Scientist: An exposed valine, flanked by lysines and an arginine, marks our site on Cmr5, a bacterial protein associated with type III-B CRISPR systems.

The target sequence is: MFCPLQPREPVVNAKSPPKQTWEQQRAKHAWDTVSKLTGDKERKEFGTQAKKLPVRILTSGLGPSLAFLRAKKYAPELSKALNDWIKECAWAKRATETSGADADLMQKIIHGDAEFLRLATDECMAYLQWLVRFAEAADLVDTE

The starting 64-residue minibinder is: YARIFRFNSRDFREFIEELLEALANGPGSEDFWDLLDEFLDAVINDEDFDEFIRLFLRLYRAFR

Folding the sequences together gives this model.
């Protein structure tokens, strides 16, 4: 058995990203979120709901899916993670100023336009891929 | 090799038909959300989870 030394996918870009790519920033935020989870049951519930959430979004939309999680009190840290990540996006910061200082993601969806909903949906789907990967990795580290 | 789901003694095909019927009554209906959650709970820990999701989404899109 040998270990491959392939640290990264071969991404060939034009050059001079001043910082991490957006994909890297998304991954870092997702890792930080999962790393803050305290307790094996909390991490498992988070991972379970993160795995379920993409299909809920694709069938019923982002807003109704978030409302479902909130109504059932499923994995509250997952809803918080999506809200916190969307707040990092420049287009979401403009919507936050329009919707009020403490508007959460649900409020931004309700008061925003179709462009906001589309951008938020795409971003949440991409962010969820990282959340799922990291939540599963954390669960695998737990011996049981 | 076909894995048989058991959702209240239903097979997979019968359950998906019920789920899609609930969708036709309204994607925001409580019945659709509950049936979808039941499906997801049944497959969440299956090693073929991604395959079941892809199959469901294929059927869902065809139903639309």

How do they meet?

Colleague: Every structure and effect here is predicted, with no measurements involved. The binder's second and third helices lay nonpolar side chains around target Val55 and Thr59. Binder Asp37 forms salt bridges with target Lys52 and Arg56, and binder Asp41 also pairs with that lysine.

Scientist: Taking that as the baseline, is P27V+I44F a downgrade?

Colleague: Yes, a large predicted downgrade. Binder Pro27 grazes target Thr59 and Ser60, while binder Ile44 packs against target Lys51 and hydrogen-bonds to it through the backbone. The variant has no reliable placement, and neither loop mutation can be blamed alone.

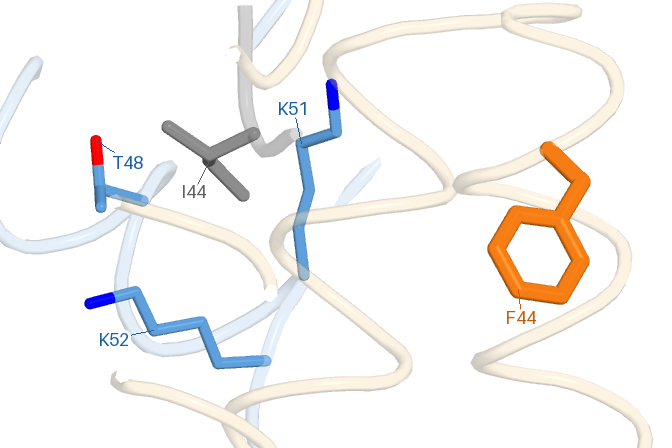
I44F overlaid on the baseline pose, with the old side chain gray, the new one orange, and target Thr48, Lys51 and Lys52 blue. These views use one predicted model apiece and draw its polar contacts as dashes; the text counts only contacts that most of the models share.

Scientist: Is the effect of L36W+L40T on affinity positive, negative or null?

Colleague: Negative, as modelled. These leucines cover target Lys52, Val55 and Arg56. A bulky ring and a short polar group may fit poorly there, though the variant's position is uncertain.

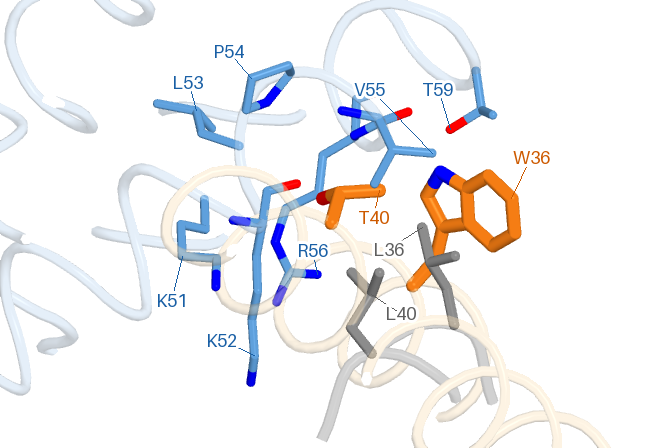
L36W+L40T overlaid on the baseline pose, near target Lys52, Val55 and Arg56.

Scientist: Consider W33L+Y60F. Does it raise, lower or preserve binding?

Colleague: It raises predicted binding greatly and becomes the baseline. Binder Leu33 keeps tryptophan's contacts with target Ser60, Pro64 and Phe68, releasing Arg56 and Ser65. Binder Phe60 stays against target Thr59 without tyrosine's hydrogen bond to its backbone, and binder Asp37 gains a hydrogen bond to target Tyr74. The smaller leucine may seat the helix better, but either mutation could be responsible.

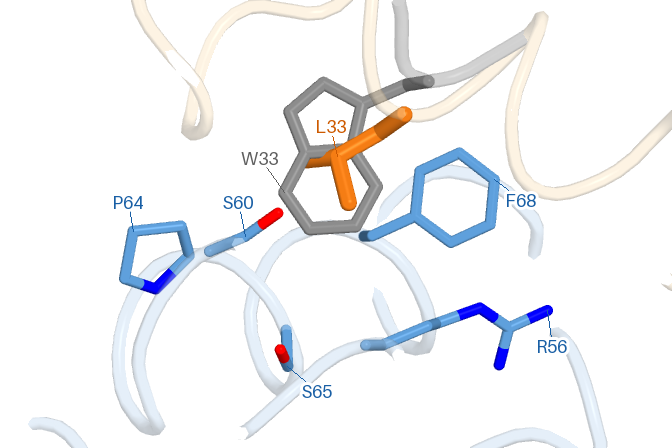
W33L beside target Arg56, Ser60, Pro64, Ser65 and Phe68.

Scientist: Is Y1Q+R6S+N45H deleterious?

Colleague: No, it is predicted to be advantageous, and carries forward. Binder His45 brushes target Asp142 and Glu144, where asparagine has no lasting contact, although binder Ile44 loses its hydrogen bond. Binder positions 1 and 6 remain off the interface. The credit belongs to the set.

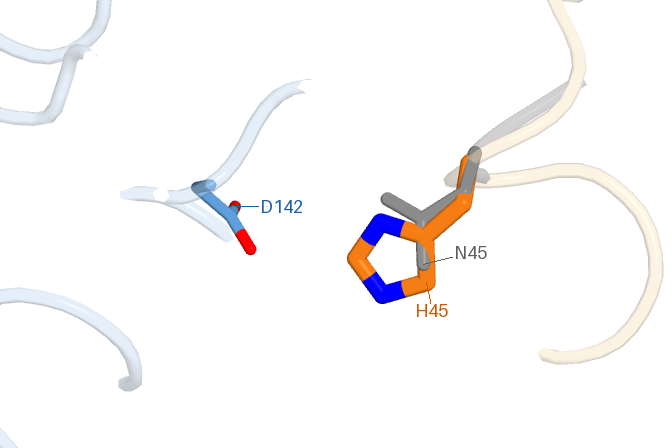
N45H near target Asp142.

Scientist: Should E17L+P27A count as a downgrade?

Colleague: No, essentially a lateral move in the predictions, so the baseline stays. Binder position 17 has no stable target contact either way, and Ala27 keeps proline's backbone hydrogen bond to target Ser60.

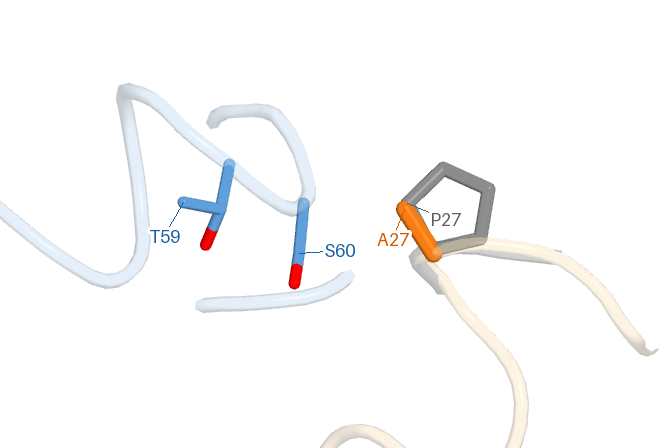
P27A near target Thr59 and Ser60.

Scientist: Is F32M positive, negative or null for affinity?

Colleague: Positive, by prediction, and it joins the baseline. Methionine rests on target Thr59 as phenylalanine does, while binder Leu36 now also reaches target Val55 and Thr59. Binder Asp34 and Asp37 lose salt bridges to target Lys72 and Lys52, respectively. The flexible side chain may allow closer packing that outweighs those losses.

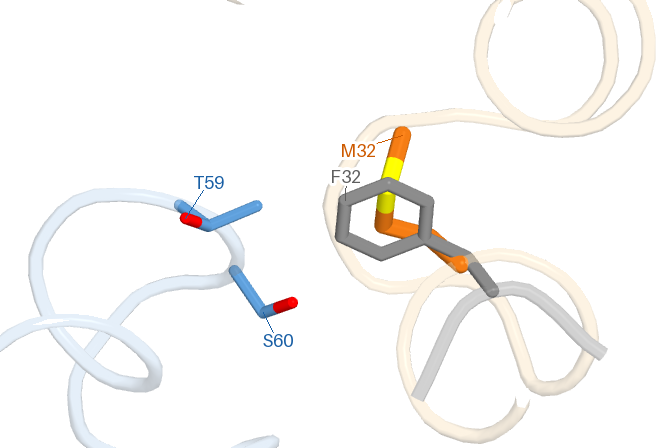
F32M beside target Thr59 and Ser60.

Scientist: Does M32F+D46K raise, lower or preserve binding?

Colleague: It lowers computed binding. Binder position 32 still meets target Thr59 and both salt bridges return, but binder Leu36 loses its added packing. This largely reverses the previous round, suggesting phenylalanine is the cause, as binder position 46 stays off the interface.

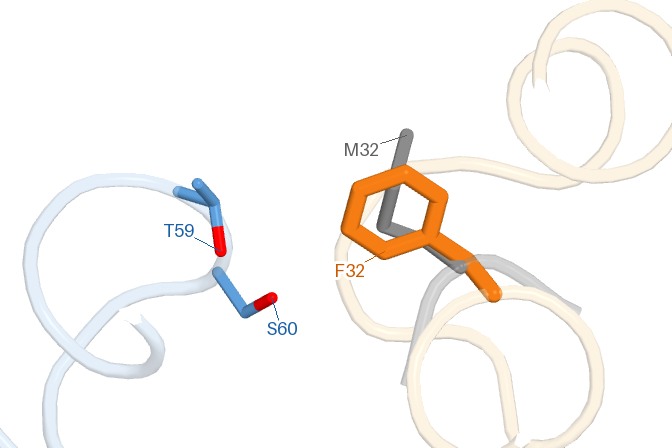
M32F beside target Thr59 and Ser60.

Scientist: Is E47K deleterious?

Colleague: No, it is predicted to be neutral, and is not kept. Neither side chain at this loop position steadily engages the target, which probably explains why reversing the charge matters little.

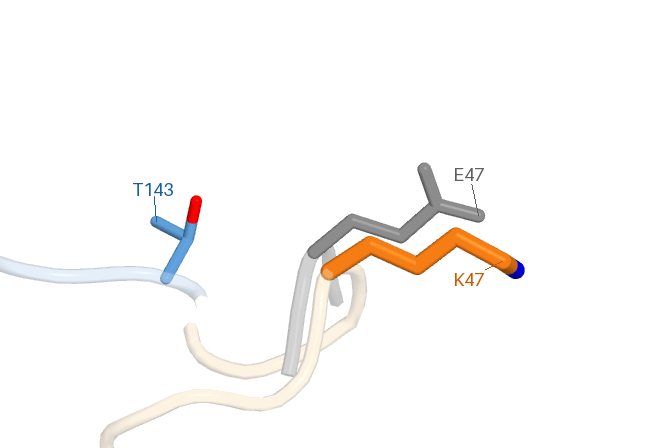
E47K near target Thr143.

Scientist: Is P27A alone a downgrade?

Colleague: Yes, a steep predicted one. The backbone hydrogen bond to target Ser60 survives, but binder Met32 and Leu36 leave target Thr59, and binder Asp37 trades its hydrogen bond to target Tyr74 for a salt bridge to Lys52. Proline's rigidity may help position the neighboring helix. Any such need depends on context, since alanine is tolerated alongside binder Leu17 and Phe32.

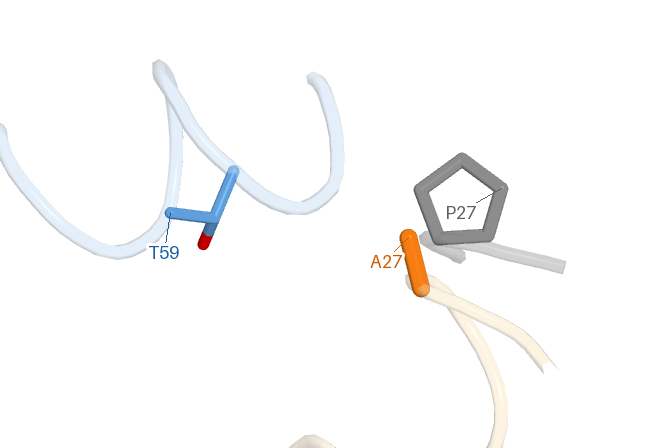
P27A near target Thr59.

Scientist: Is the effect of P27A+D46K positive, negative or null?

Colleague: Strongly negative, as computed. Binder Ala27 now loses the bond to target Ser60, and binder Lys46 finds no steady partner. Binder Leu36 comes off target Val55, and binder Leu40 off target Arg56. The alanine could account for the drop by itself.

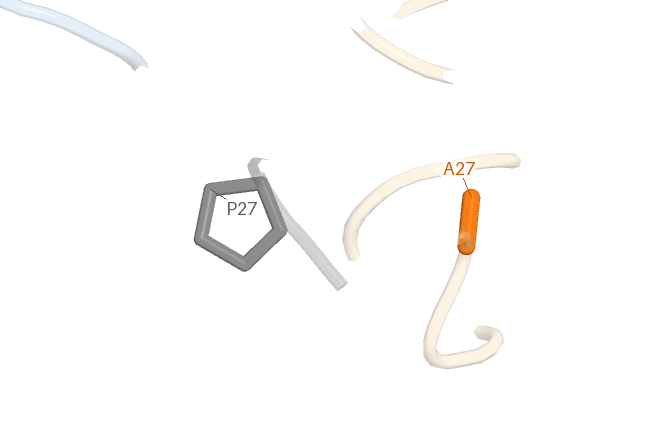
P27A, with the baseline binder overlaid on the variant's pose and no target residue close enough to draw.

Scientist: Consider D37E+L40E. Is binding raised, lowered or preserved?

Colleague: Lowered sharply in the predictions, with no dependable pose. In the baseline, binder Asp37 engages target Arg56, Phe68 and Tyr74, while binder Leu40 covers target Lys52, Val55 and Arg56. Lengthening the acid may spoil its geometry, and burying a charge against valine is likely costly, even with basic neighbors.

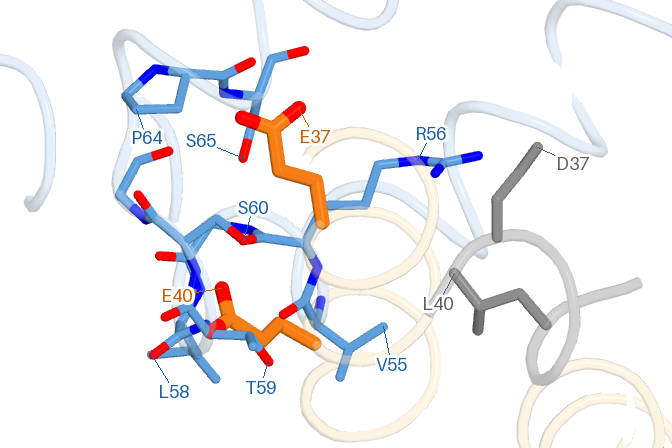
D37E+L40E overlaid on the baseline pose, near target Val55, Arg56 and Thr59.

Scientist: Is S29T deleterious?

Colleague: Yes, it is predicted to be severely so. Neither residue holds a target contact, yet binder Met32 loses target Thr59 and binder Leu36 loses target Val55. Threonine's branching may distort the loop leading into their helix.

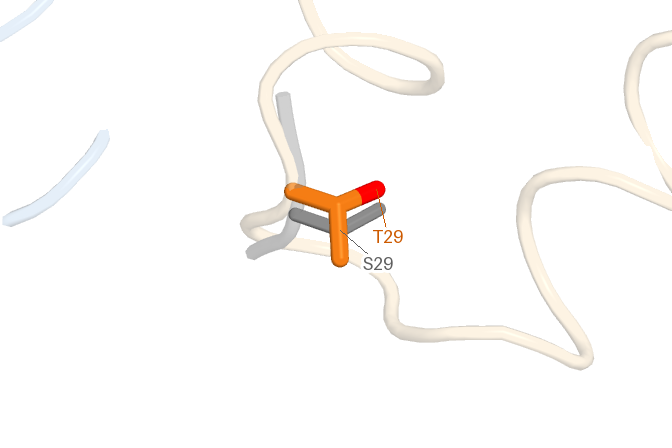
S29T, with no target residue close enough to draw.

Scientist: Would L19I+I44V be a downgrade?

Colleague: Yes, a modelled downgrade. Binder Val44 retains target Lys51 and Lys52, adds Thr48 and restores the backbone hydrogen bond to Lys51, but binder Leu36 slips off target Val55. Binder position 19 stays off the interface and might affect internal packing. The contacts do not settle the cause.

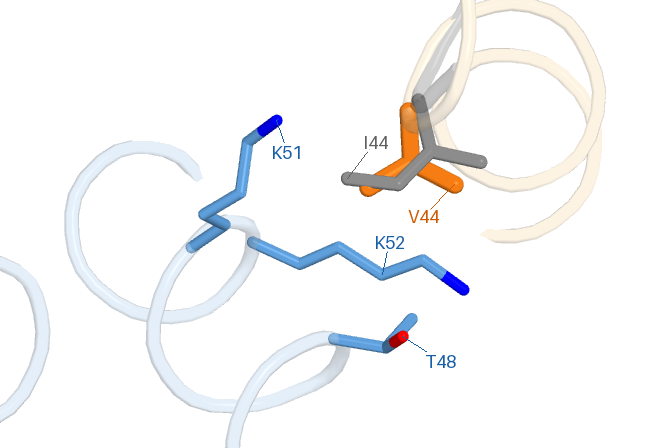
I44V beside target Thr48, Lys51 and Lys52.

Scientist: Is L40M+F49Y+F56H positive, negative or null?

Colleague: Very negative for predicted affinity, and the binder shifts. Its Met40 keeps leucine's partners, and its Tyr49 adds contact with target Val55 and a hydrogen bond to the backbone of target Lys51. However, binder His56 only grazes target Leu58, abandoning Val55 and Thr59. Losing that nonpolar cover plausibly outweighs the gains.

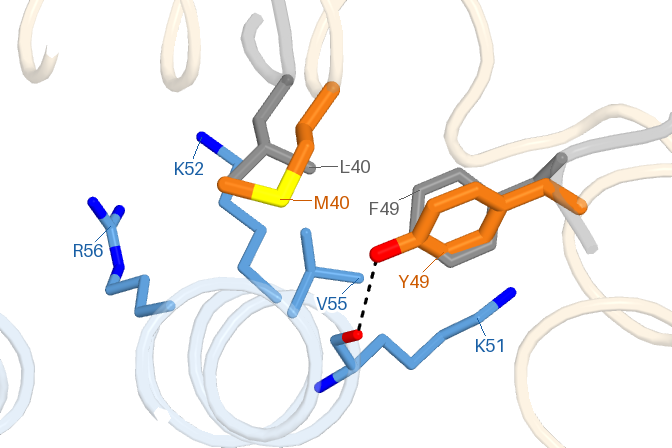
L40M+F49Y beside target Lys51, Lys52, Val55 and Arg56.

Scientist: Does L33A+L40P+F56L raise, lower or preserve binding?

Colleague: It lowers expected binding greatly, leaving no credible placement. Alanine probably cannot match binder Leu33's reach to target Pro64 and Phe68. Proline tends to break helices, and leucine offers less surface than binder Phe56 to target Val55 and Thr59. Any of these could contribute.

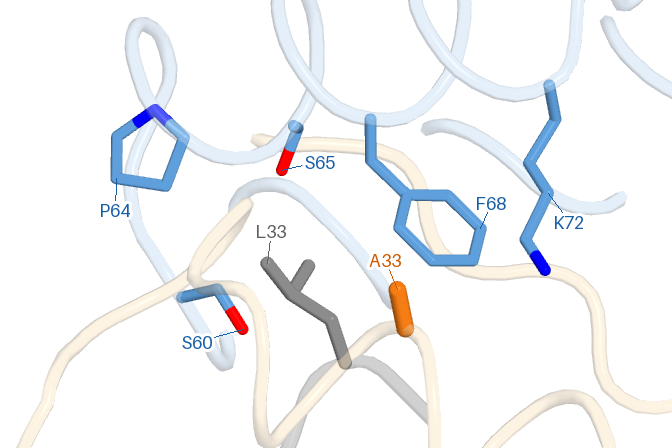
L33A overlaid on the baseline pose, near target Ser60, Pro64 and Phe68.

Scientist: Is I44L+F56Q+F60L deleterious?

Colleague: Yes, heavily, by prediction. It reshapes the binder residue against target Lys51 and Lys52 and removes two aromatic rings from target Thr59. Poorer packing is a reasonable guess, but the new pose is too uncertain to interpret.

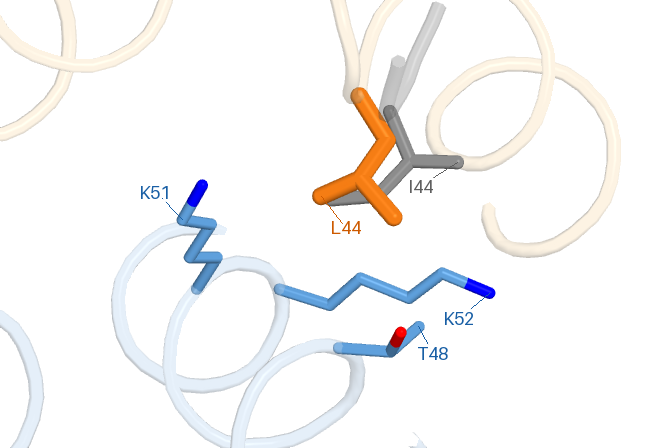
I44L near target Thr48, Lys51 and Lys52.

Scientist: Should R64Q be considered a downgrade?

Colleague: No, predicted binding is about level, and the baseline stands. The binder's terminal residue has no lasting target contact as either arginine or glutamine.

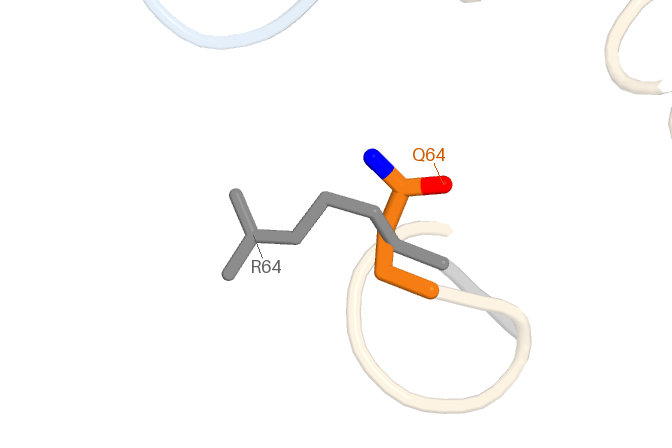
R64Q, with no target residue near enough to show.

Scientist: Is the effect of L23A positive, negative or null?

Colleague: Negative, as modelled. Neither side chain engages the target, but binder Leu57 loses contact with target Val55. This leucine in the first helix may support the binding helices from behind.

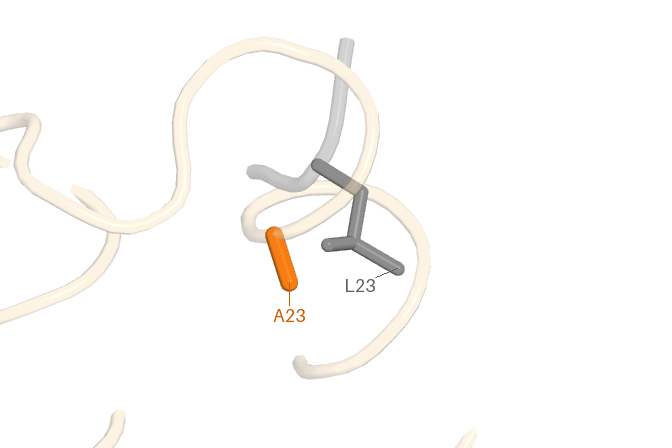
L23A, with no target residue near enough to show.

Scientist: Which design comes out best overall?

Colleague: The one carrying Y1Q+R6S+F32M+W33L+N45H+Y60F. It is predicted to bind far better than the start, with a confidently modelled interface.

Its sequence is: QARIFSFNSRDFREFIEELLEALANGPGSEDMLDLLDEFLDAVIHDEDFDEFIRLFLRLFRAFR

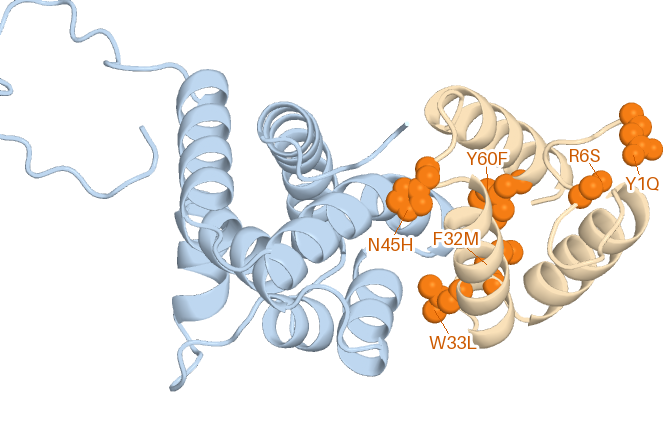
The whole final complex, with the target pale blue, the binder pale orange and side chains that differ from the start as orange spheres.

Scientist: What does this target want from a binder?

Colleague: The predictions favor nonpolar cover around target Val55 and Thr59, supplied by binder Leu36, Leu40, Ile53 and Leu57, aromatic Phe56 and Phe60, and methionine rather than phenylalanine at 32. At the edges, binder Leu33 meets target Pro64 and Phe68, while binder Ile44 and Phe49 lie along target Lys51.

The favored polar contacts surround that patch: binder Asp37 with target Arg56 and Tyr74, binder Asp41 with target Lys52, and binder His45 with the backbone of target Asp142.

The predictions also favor keeping binder Leu23, Pro27 and Ser29, probably as structural support. They disfavor combinations that put polar residues at binder positions 40 or 56, or proline within the second helix, and those that gain salt bridges or hydrogen bonds at the expense of the central packing.